Mutating a nanobody against a fungal cyclin-like protein

The starting design is a 125-residue nanobody that sits across a mostly helical surface of a fungal cyclin-like domain-containing protein and reaches an adjoining loop. All structures and effects on binding described here come from computation, and none from laboratory measurement.

Target sequence: MTISTKPNNTQTKKVVYDPISLSEYSSDIYKYMKELEIKLLPDPNYVEHQQEVTWSARTILINWIAEVHWKFRMQPETLYLTVNIIDRFLSVKSIKLNKFQLLGLCSLLISAKYEETVVPSIKDLVYMVNNMYTNEEIIQAERCVLVLLGFDLGYPGPMNFLRRISKADGYDTKTRTLAKYLIEITLLDEHFINCPPSVIASAAVLLARKILFNDHNWVK

Starting nanobody: QVQLVESGGGSVQAGGSLRLSCAASGSVSSIKAMGWFRQAPGKEREGVAALNKRLGVAYYANSVKGRFTVSLDNAKNTVYLQMNSLKPEDTALYYCAAMNRDTFWVLGPSEYDYWGQGTQVTVSA

A model of the two together, with the target as the first chain:
Amino acid sequence: MTISTKPNNTQTKKVVYDPISLSEYSSDIYKYMKELEIKLLPDPNYVEHQQEVTWSARTILINWIAEVHWKFRMQPETLYLTVNIIDRFLSVKSIKLNKFQLLGLCSLLISAKYEETVVPSIKDLVYMVNNMYTNEEIIQAERCVLVLLGFDLGYPGPMNFLRRISKADGYDTKTRTLAKYLIEITLLDEHFINCPPSVIASAAVLLARKILFNDHNWVK
Amino acid sequence: QVQLVESGGGSVQAGGSLRLSCAASGSVSSIKAMGWFRQAPGKEREGVAALNKRLGVAYYANSVKGRFTVSLDNAKNTVYLQMNSLKPEDTALYYCAAMNRDTFWVLGPSEYDYWGQGTQVTVSA
């Protein structure tokens, strides 16, 4: 990374024309991501303000959402944004458990529209949930969630930070794959709700490296 | 390992009511959800109403909301389906089902491990 904290240094002409300008944009993008990841953190104690929703119910919902996400072959970014939306909604609004699945489904639809090239139709989603909700219920829930969140959907999930770490450090495929798995399992545990995605990604990479080093030693 | 026995089916005029019962026996402590499914001739089996035992929440297909009520008697391990304001389109073979999974797929027939033999409900115009 050729980014400097002192933008007046222009000694490297090649760097000034291409790498410095690109590096300046990369640094600004990273700083913006770091600001956004804090701004868009959910309340880690939101269950205290919920009358029916428990941490156990959240685990069941997120497992179910992950299954739906997998069935539609969606990108990992979509799953992380979905969970962020759910947690942020629950941070400011109390709901009944009979609407909890609807919250999950509409949050996934919102996330897919934001992250995916091909988005499941509402008809496909209704069929997937065995006609529990009408098209109109999903549309109205989607609008309610968007309005409540102020349309702030630019959550930089842990995968955005993992890609930057892997590019910078040159981690091999095994380390990246294990880190992705470690990041995914944090979705189920409410203790990570208040953890910035950059910290989750960094910790997952470090733990993945430690695990792979120990496995190599065990095999030897 | 779980056996399910339905009762209460029959014939009724449109606008009428029926109450279905499903008694569970065997390894009933492992059951996480119970539900009612139906299959009309030439159609796929569809979820009607289900109850997640741990969450205490009932779920309904849109076609029966406001007309049907699912309930559970834990002491008897029996789930009921109260069907009011019946329509000819409700005519089907009704099945009781149970599963050991704690999930939101409660109206999905593929998620259920145990099935009853079915009881016929016929609603005449």
């Amino acid at each position: 990374m050729t980014i400097s904290t002192k933008p007046n240094n222009t000694q490297t002409k090649k760097v000034v024309y291409d790498p410095i300008s690109l590096s300046e944009y990369s640094s600004d993008i990273y700083k913006y991501m770091k600001e956004l990841e804090i701004k868009l953190l959910p309340d880690p104690n939101y269950v205290e303000h919920q009358q029916e929703v428990t941490w156990s119910a959240r685990t069941i919902l997120i497992n179910w959402i992950a299954e739906v996400h997998w069935k539609f072959r969606m990108q990992p970014e979509t799953l992380y944004l979905t969970v962020n939306i759910i947690d942020r909604f629950l941070s400011v609004k109390s709901i009944k458990l009979n609407k909890f699945q609807l919250l999950g489904l509409c949050s996934l639809l919102i996330s897919a529209k934001y992250e995916e090239t091909v988005v499941p139709s509402i008809k496909d989603l209704v069929y997937m949930v065995n006609n529990m909700y009408t098209n109109e219920e999903i549309i109205q829930a989607e609008r309610c969630v968007l309005v409540l969140l102020g349309f702030d959907l630019g959550y930089p999930g842990p995968m955005n930070f993992l890609r930057r770490i892997s590019k910078a450090d040159g981690y091999d495929t095994k380390t990246r794959t294990l880190a992705k798995y470690l990041i995914e399992i944090t979705l189920l545990d409410e203790h990570f709700i208040n953890c910035p995605p950059s910290v989750i990604a960094s910790a997952a990479v470090l733990l993945a490296r430690k695990i792979l080093f120990n496995d190599h030693n065990w095999v030897k | 390992q779980v056996q399910l026995v339905e009762s209460g089916g029959g014939s009724v005029q449109a606008g009428g009511s029926l109450r279905l019962s499903c008694a569970a026996s065997g390894s009933v402590s492992s059951i996480k959800a119970m539900g009612w499914f139906r299959q009309a001739p030439g159609k796929e089996r569809e979820g009607v109403a289900a109850l997640n035992k741990r969450l205490g929440v009932a779920y309904y297909a849109n076609s029966v909301k406001g007309r049907f009520t699912v309930s559970l008697d834990n002491a008897k391990n029996t789930v009921y389906l109260q069907m009011n304001s019946l329509k000819p389109e409700d005519t089907a073979l009704y099945y009781c089902a149970a599963m050991n999974r704690d999930t939101f797929w409660v109206l999905g027939p593929s998620e259920y491990d145990y099935w009853g033999q079915g009881t016929q409900v016929t609603v005449s115009a």

Residues are numbered sequentially along each chain, without an antibody numbering scheme. In the binder's CDR3, Phe104 and Trp105 lie on either side of the target's Trp64, while Arg101 forms a salt bridge with the target's Glu67. CDR2 rests against the helical surface around Ser56, Ile60 and Leu97. The target's loop from Asn130 to Thr134 meets the binder's Tyr59, Leu107 and Gly108, along with framework residues Asn62 and Lys65. Each variant is compared with the template, meaning the best design up to that point.

1. The T103N variant is predicted to be a much worse binder than the template. Thr103, in CDR3, only grazes the target's Ile60, Trp64 and Glu67, yet with asparagine the model cannot place the binder reliably. Those light contacts hardly explain the result. The branched threonine may help shape the loop just ahead of Phe104 and Trp105, and it stays.

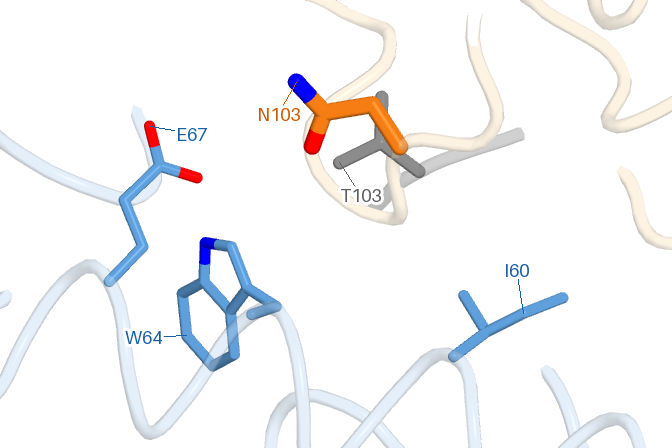
T103N beside the target's Ile60, Trp64 and Glu67, with the old side chain in gray, the new one in orange and target residues in blue. Only one of the repeated predictions is pictured each time, with dashes for its possible hydrogen bonds; a bond that most other predictions lack is treated as absent in the text.

2. For the V57T variant, the predicted strength of binding stays about the same. Val57, in CDR2, lies against the target's Leu97 and Asn98. Threonine has a similar shape, with a hydroxyl replacing a methyl, and keeps the Leu97 contact while losing Asn98. With no advantage to the variant, the template keeps valine.

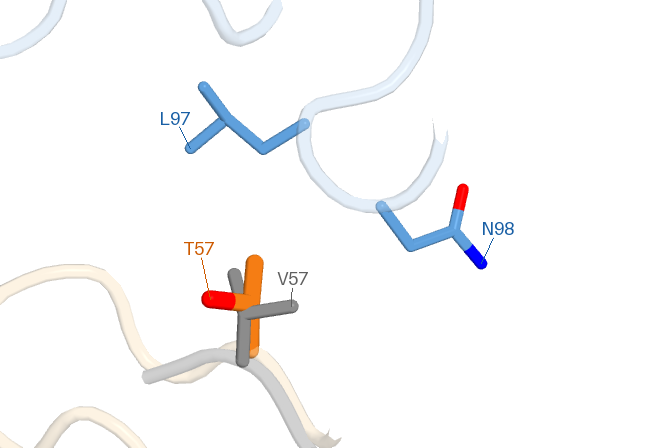
V57T with the target's Leu97 and Asn98.

3. Introduced into this binder, P109I is a large setback for predicted binding. Pro109, in CDR3, has no consistent contact with the target, and the isoleucine variant has no dependable docked position. Lost contacts cannot account for this. Proline restricts the backbone, so it plausibly holds the preceding stretch of CDR3 in shape, and it is retained.

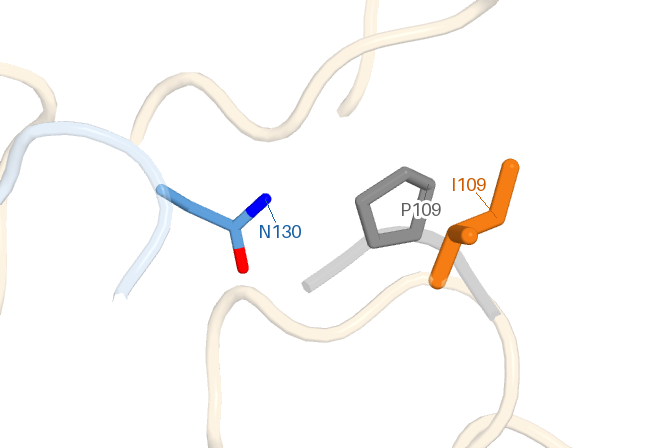
P109I with the target's Asn130.

4. L107V against the template: the predicted advantage goes to the template. Leu107, in CDR3, leans on Asn130 and Met132 in the target's loop, whereas the shorter valine just brushes Asn130. The binder's Val106 picks up Met132, but its Asn62 loses hydrogen bonds to the backbone of the target's Asn131 and Tyr133. Leucine's reach seems to help seat this whole loop against the binder, so it stays.

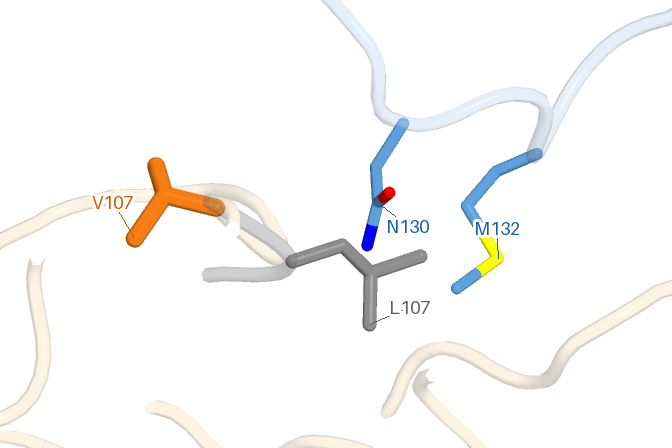
L107V with the target's Asn130 and Met132.

5. The G108Y variant is modelled as a worse binder than the template. Gly108, in CDR3, makes a backbone hydrogen bond to the target's Asn130, and with tyrosine the arrangement of the complex becomes uncertain. A large ring is probably hard to accommodate where the backbone comes so near the target. The mutation is dropped.

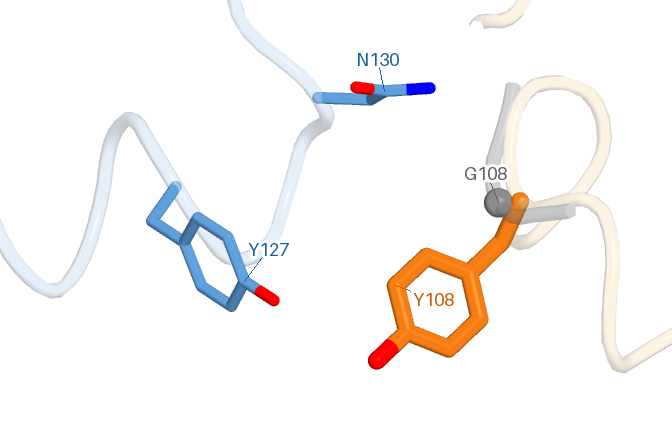
G108Y with the target's Tyr127 and Asn130.

6. For the G108S variant, the predicted strength of binding grows. Serine only skims the target's Asn130, without the hydrogen bond that glycine made, while over in CDR2 the binder's Leu55 gains a contact with the target's Leu97. The local contacts do not explain the gain. A small side chain may steady CDR3 without the crowding expected of tyrosine. G108S enters the template.

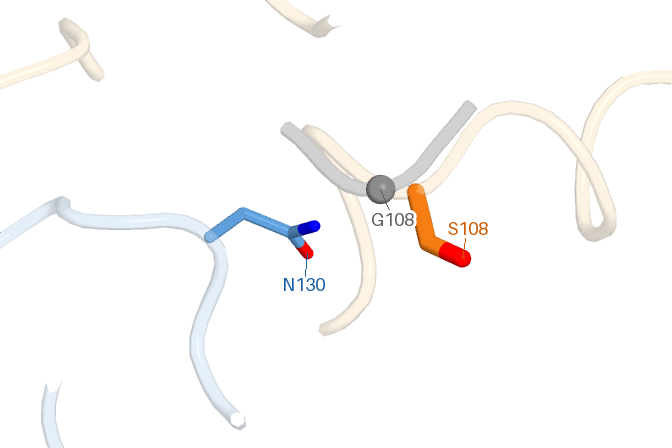
G108S with the target's Asn130.

7. Introduced into the new template, W105Y is a severe setback for computed binding. Trp105, in CDR3, spreads over the target's Trp64, Glu67, Val68, Lys71 and Met128 and hydrogen-bonds to Glu67. With tyrosine, the model finds no convincing fit. Tyrosine is also aromatic, but its hydroxyl sits at the ring's tip and may be poorly placed on this largely nonpolar patch. Tryptophan stays.

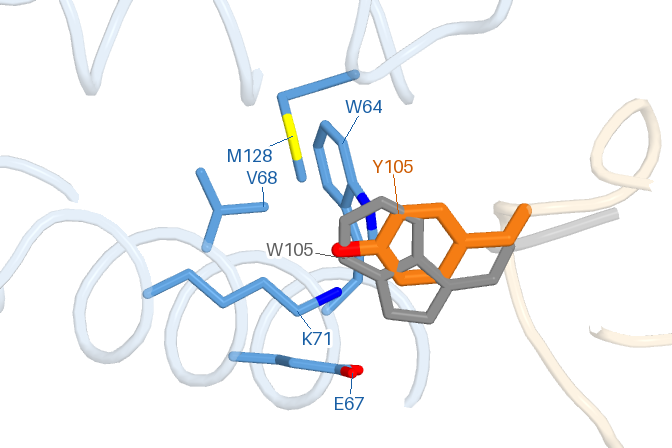
W105Y with the target's Trp64, Glu67, Val68, Lys71 and Met128.

8. Y59R against the template: the prediction strongly favors the template. Tyr59, in CDR2, rests on the target's Met132, a natural pairing of an aromatic face with a methionine. The arginine variant cannot be docked with confidence. A flexible, charged side chain is presumably a poor substitute on that surface, and tyrosine is kept.

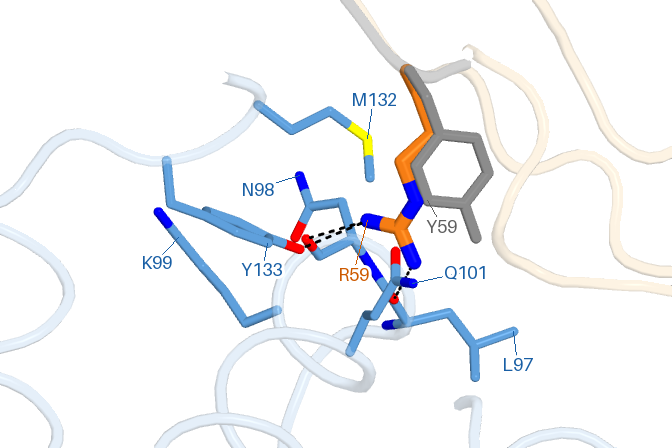
Y59R with the target's Leu97, Asn98, Lys99, Gln101, Met132 and Tyr133.

9. The D102M variant is expected to bind the target less well than the template does. Asp102, in CDR3, touches the target's Ile60, and so does methionine. A hydrophobic side chain might look the better partner for isoleucine, but it gains no new contact, and the contacts leave the decline unexplained. Aspartate may support the loop's conformation, and it remains.

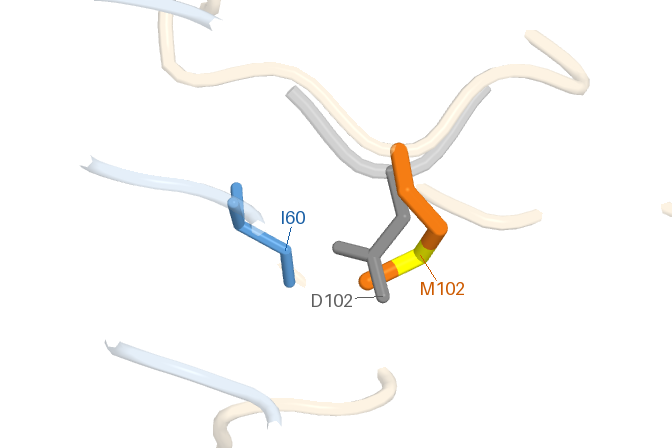
D102M with the target's Ile60.

10. For the L107N variant, the predicted strength of binding shrinks sharply. Leucine's contacts with the target's Asn130 and Met132 give way to a complex the model cannot settle. Asparagine is roughly leucine's size but polar, and valine was nonpolar but shorter. Together the results suggest that this position needs both reach and hydrophobicity, so Leu107 stays.

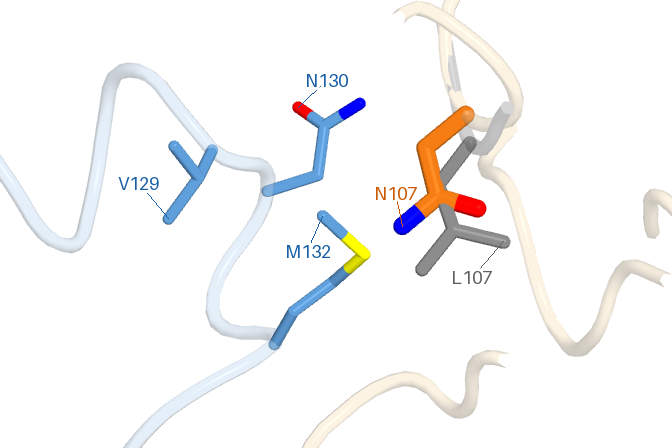
L107N with the target's Val129, Asn130 and Met132.

11. Introduced into this binder, R54K is an improvement for predicted binding. Arg54, in CDR2, hydrogen-bonds to the target's Ser56, and lysine does the same while preserving the positive charge. Its slimmer tip may fit more easily beside the helix, though the unchanged contacts offer no evidence for that. R54K joins G108S in the template.

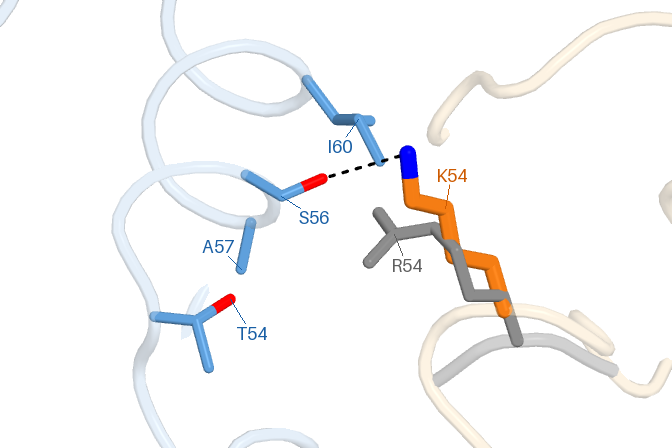
R54K with the target's Thr54, Ser56, Ala57 and Ile60.

12. F104L against the template: a large predicted advantage to the variant. Phe104, in CDR3, nestles among the target's Ile60, Leu61, Trp64, Phe100 and Gln101, with a backbone hydrogen bond to Gln101. Leucine keeps all of this except the Phe100 contact, and the binder's Lys54 loses its hydrogen bond to the target's Ser56. The gain comes despite these losses, which suggests that the smaller aliphatic side chain fits the hydrophobic site more comfortably than the ring. F104L is carried forward.

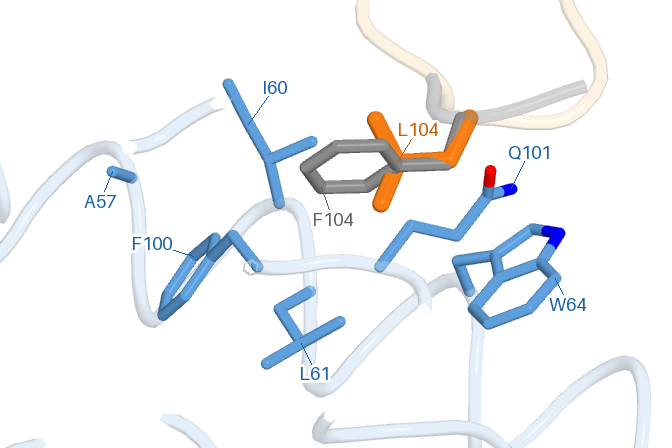
F104L with the target's Ala57, Ile60, Leu61, Trp64, Phe100 and Gln101.

13. The W105F variant is predicted to be about as good a binder as the template. Phenylalanine covers the same target residues as tryptophan but cannot hydrogen-bond to Glu67. Elsewhere, the binder's Val106 reaches the target's Met132, and Ser108 makes a backbone hydrogen bond to Asn130, perhaps compensating. Aromatic coverage thus seems to matter more than the Glu67 bond. That fits the idea that tyrosine's hydroxyl was the trouble, although tyrosine was tried on an earlier template. Trp105 is retained.

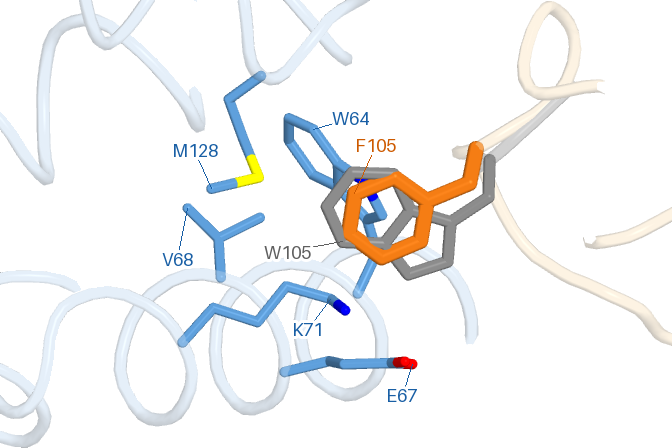
W105F with the target's Trp64, Glu67, Val68, Lys71 and Met128.

14. For the V57T variant, now made on the updated template, the predicted strength of binding falls steeply. As before, threonine keeps the target's Leu97 and loses Asn98, but this time the binder's Asn62 also loses contact with the target's Met132. These small changes do not readily explain so large a drop. The template has acquired G108S, R54K and F104L since the earlier tie, so tolerance here apparently depends on the rest of the binder. Val57 stays.

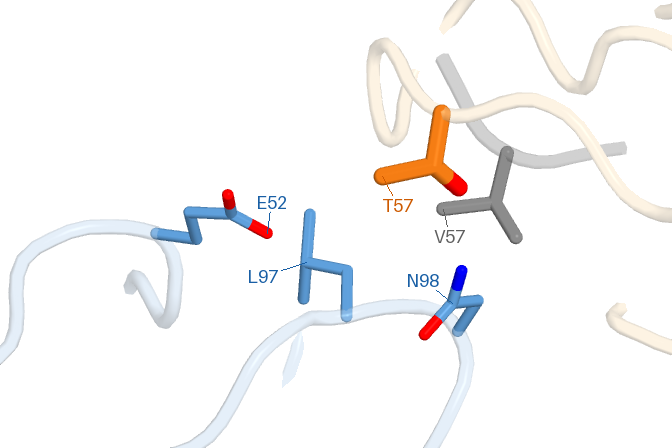
V57T with the target's Glu52, Leu97 and Asn98.

The best design overall is the variant from paragraph 12, carrying R54K, F104L and G108S. It is predicted to bind far better than the starting nanobody, and its interface is modelled with confidence.

Final nanobody: QVQLVESGGGSVQAGGSLRLSCAASGSVSSIKAMGWFRQAPGKEREGVAALNKKLGVAYYANSVKGRFTVSLDNAKNTVYLQMNSLKPEDTALYYCAAMNRDTLWVLSPSEYDYWGQGTQVTVSA

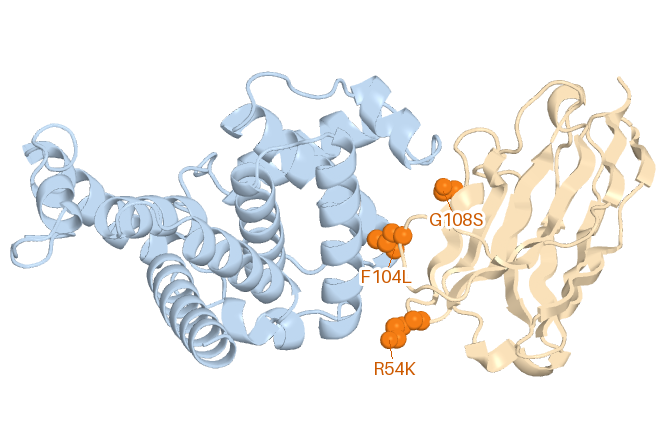
The whole final complex, with the target in pale blue, the binder in pale orange and the side chains that differ from the start as orange spheres.

On the target's helical face, the predictions favor hydrophobic side chains of well-matched size. Binder position 104 does better with leucine than phenylalanine against Ile60, Leu61 and Trp64. Position 105 takes tryptophan or phenylalanine over Trp64, Val68 and Met128, with the binder's Arg101 pairing with Glu67 nearby. In CDR2, lysine is preferred to arginine at 54 and ends up against the target's Ile60, while Leu55 and Val57 cover the target's Leu97.

At the target's loop, the predictions favor the binder's Tyr59 and Leu107 against Met132. The framework contributes too, though it was not varied: Asn62 and Lys65 hydrogen-bond to the loop's backbone, and Lys65 forms a salt bridge with the target's Glu137. Within CDR3, the models prefer serine at 108 and the original Asp102, Thr103 and Pro109, despite their sparse contacts. They argue against tyrosine at 105 or 108, arginine at 59, a shorter or polar residue at 107, and threonine at 57 in the final design.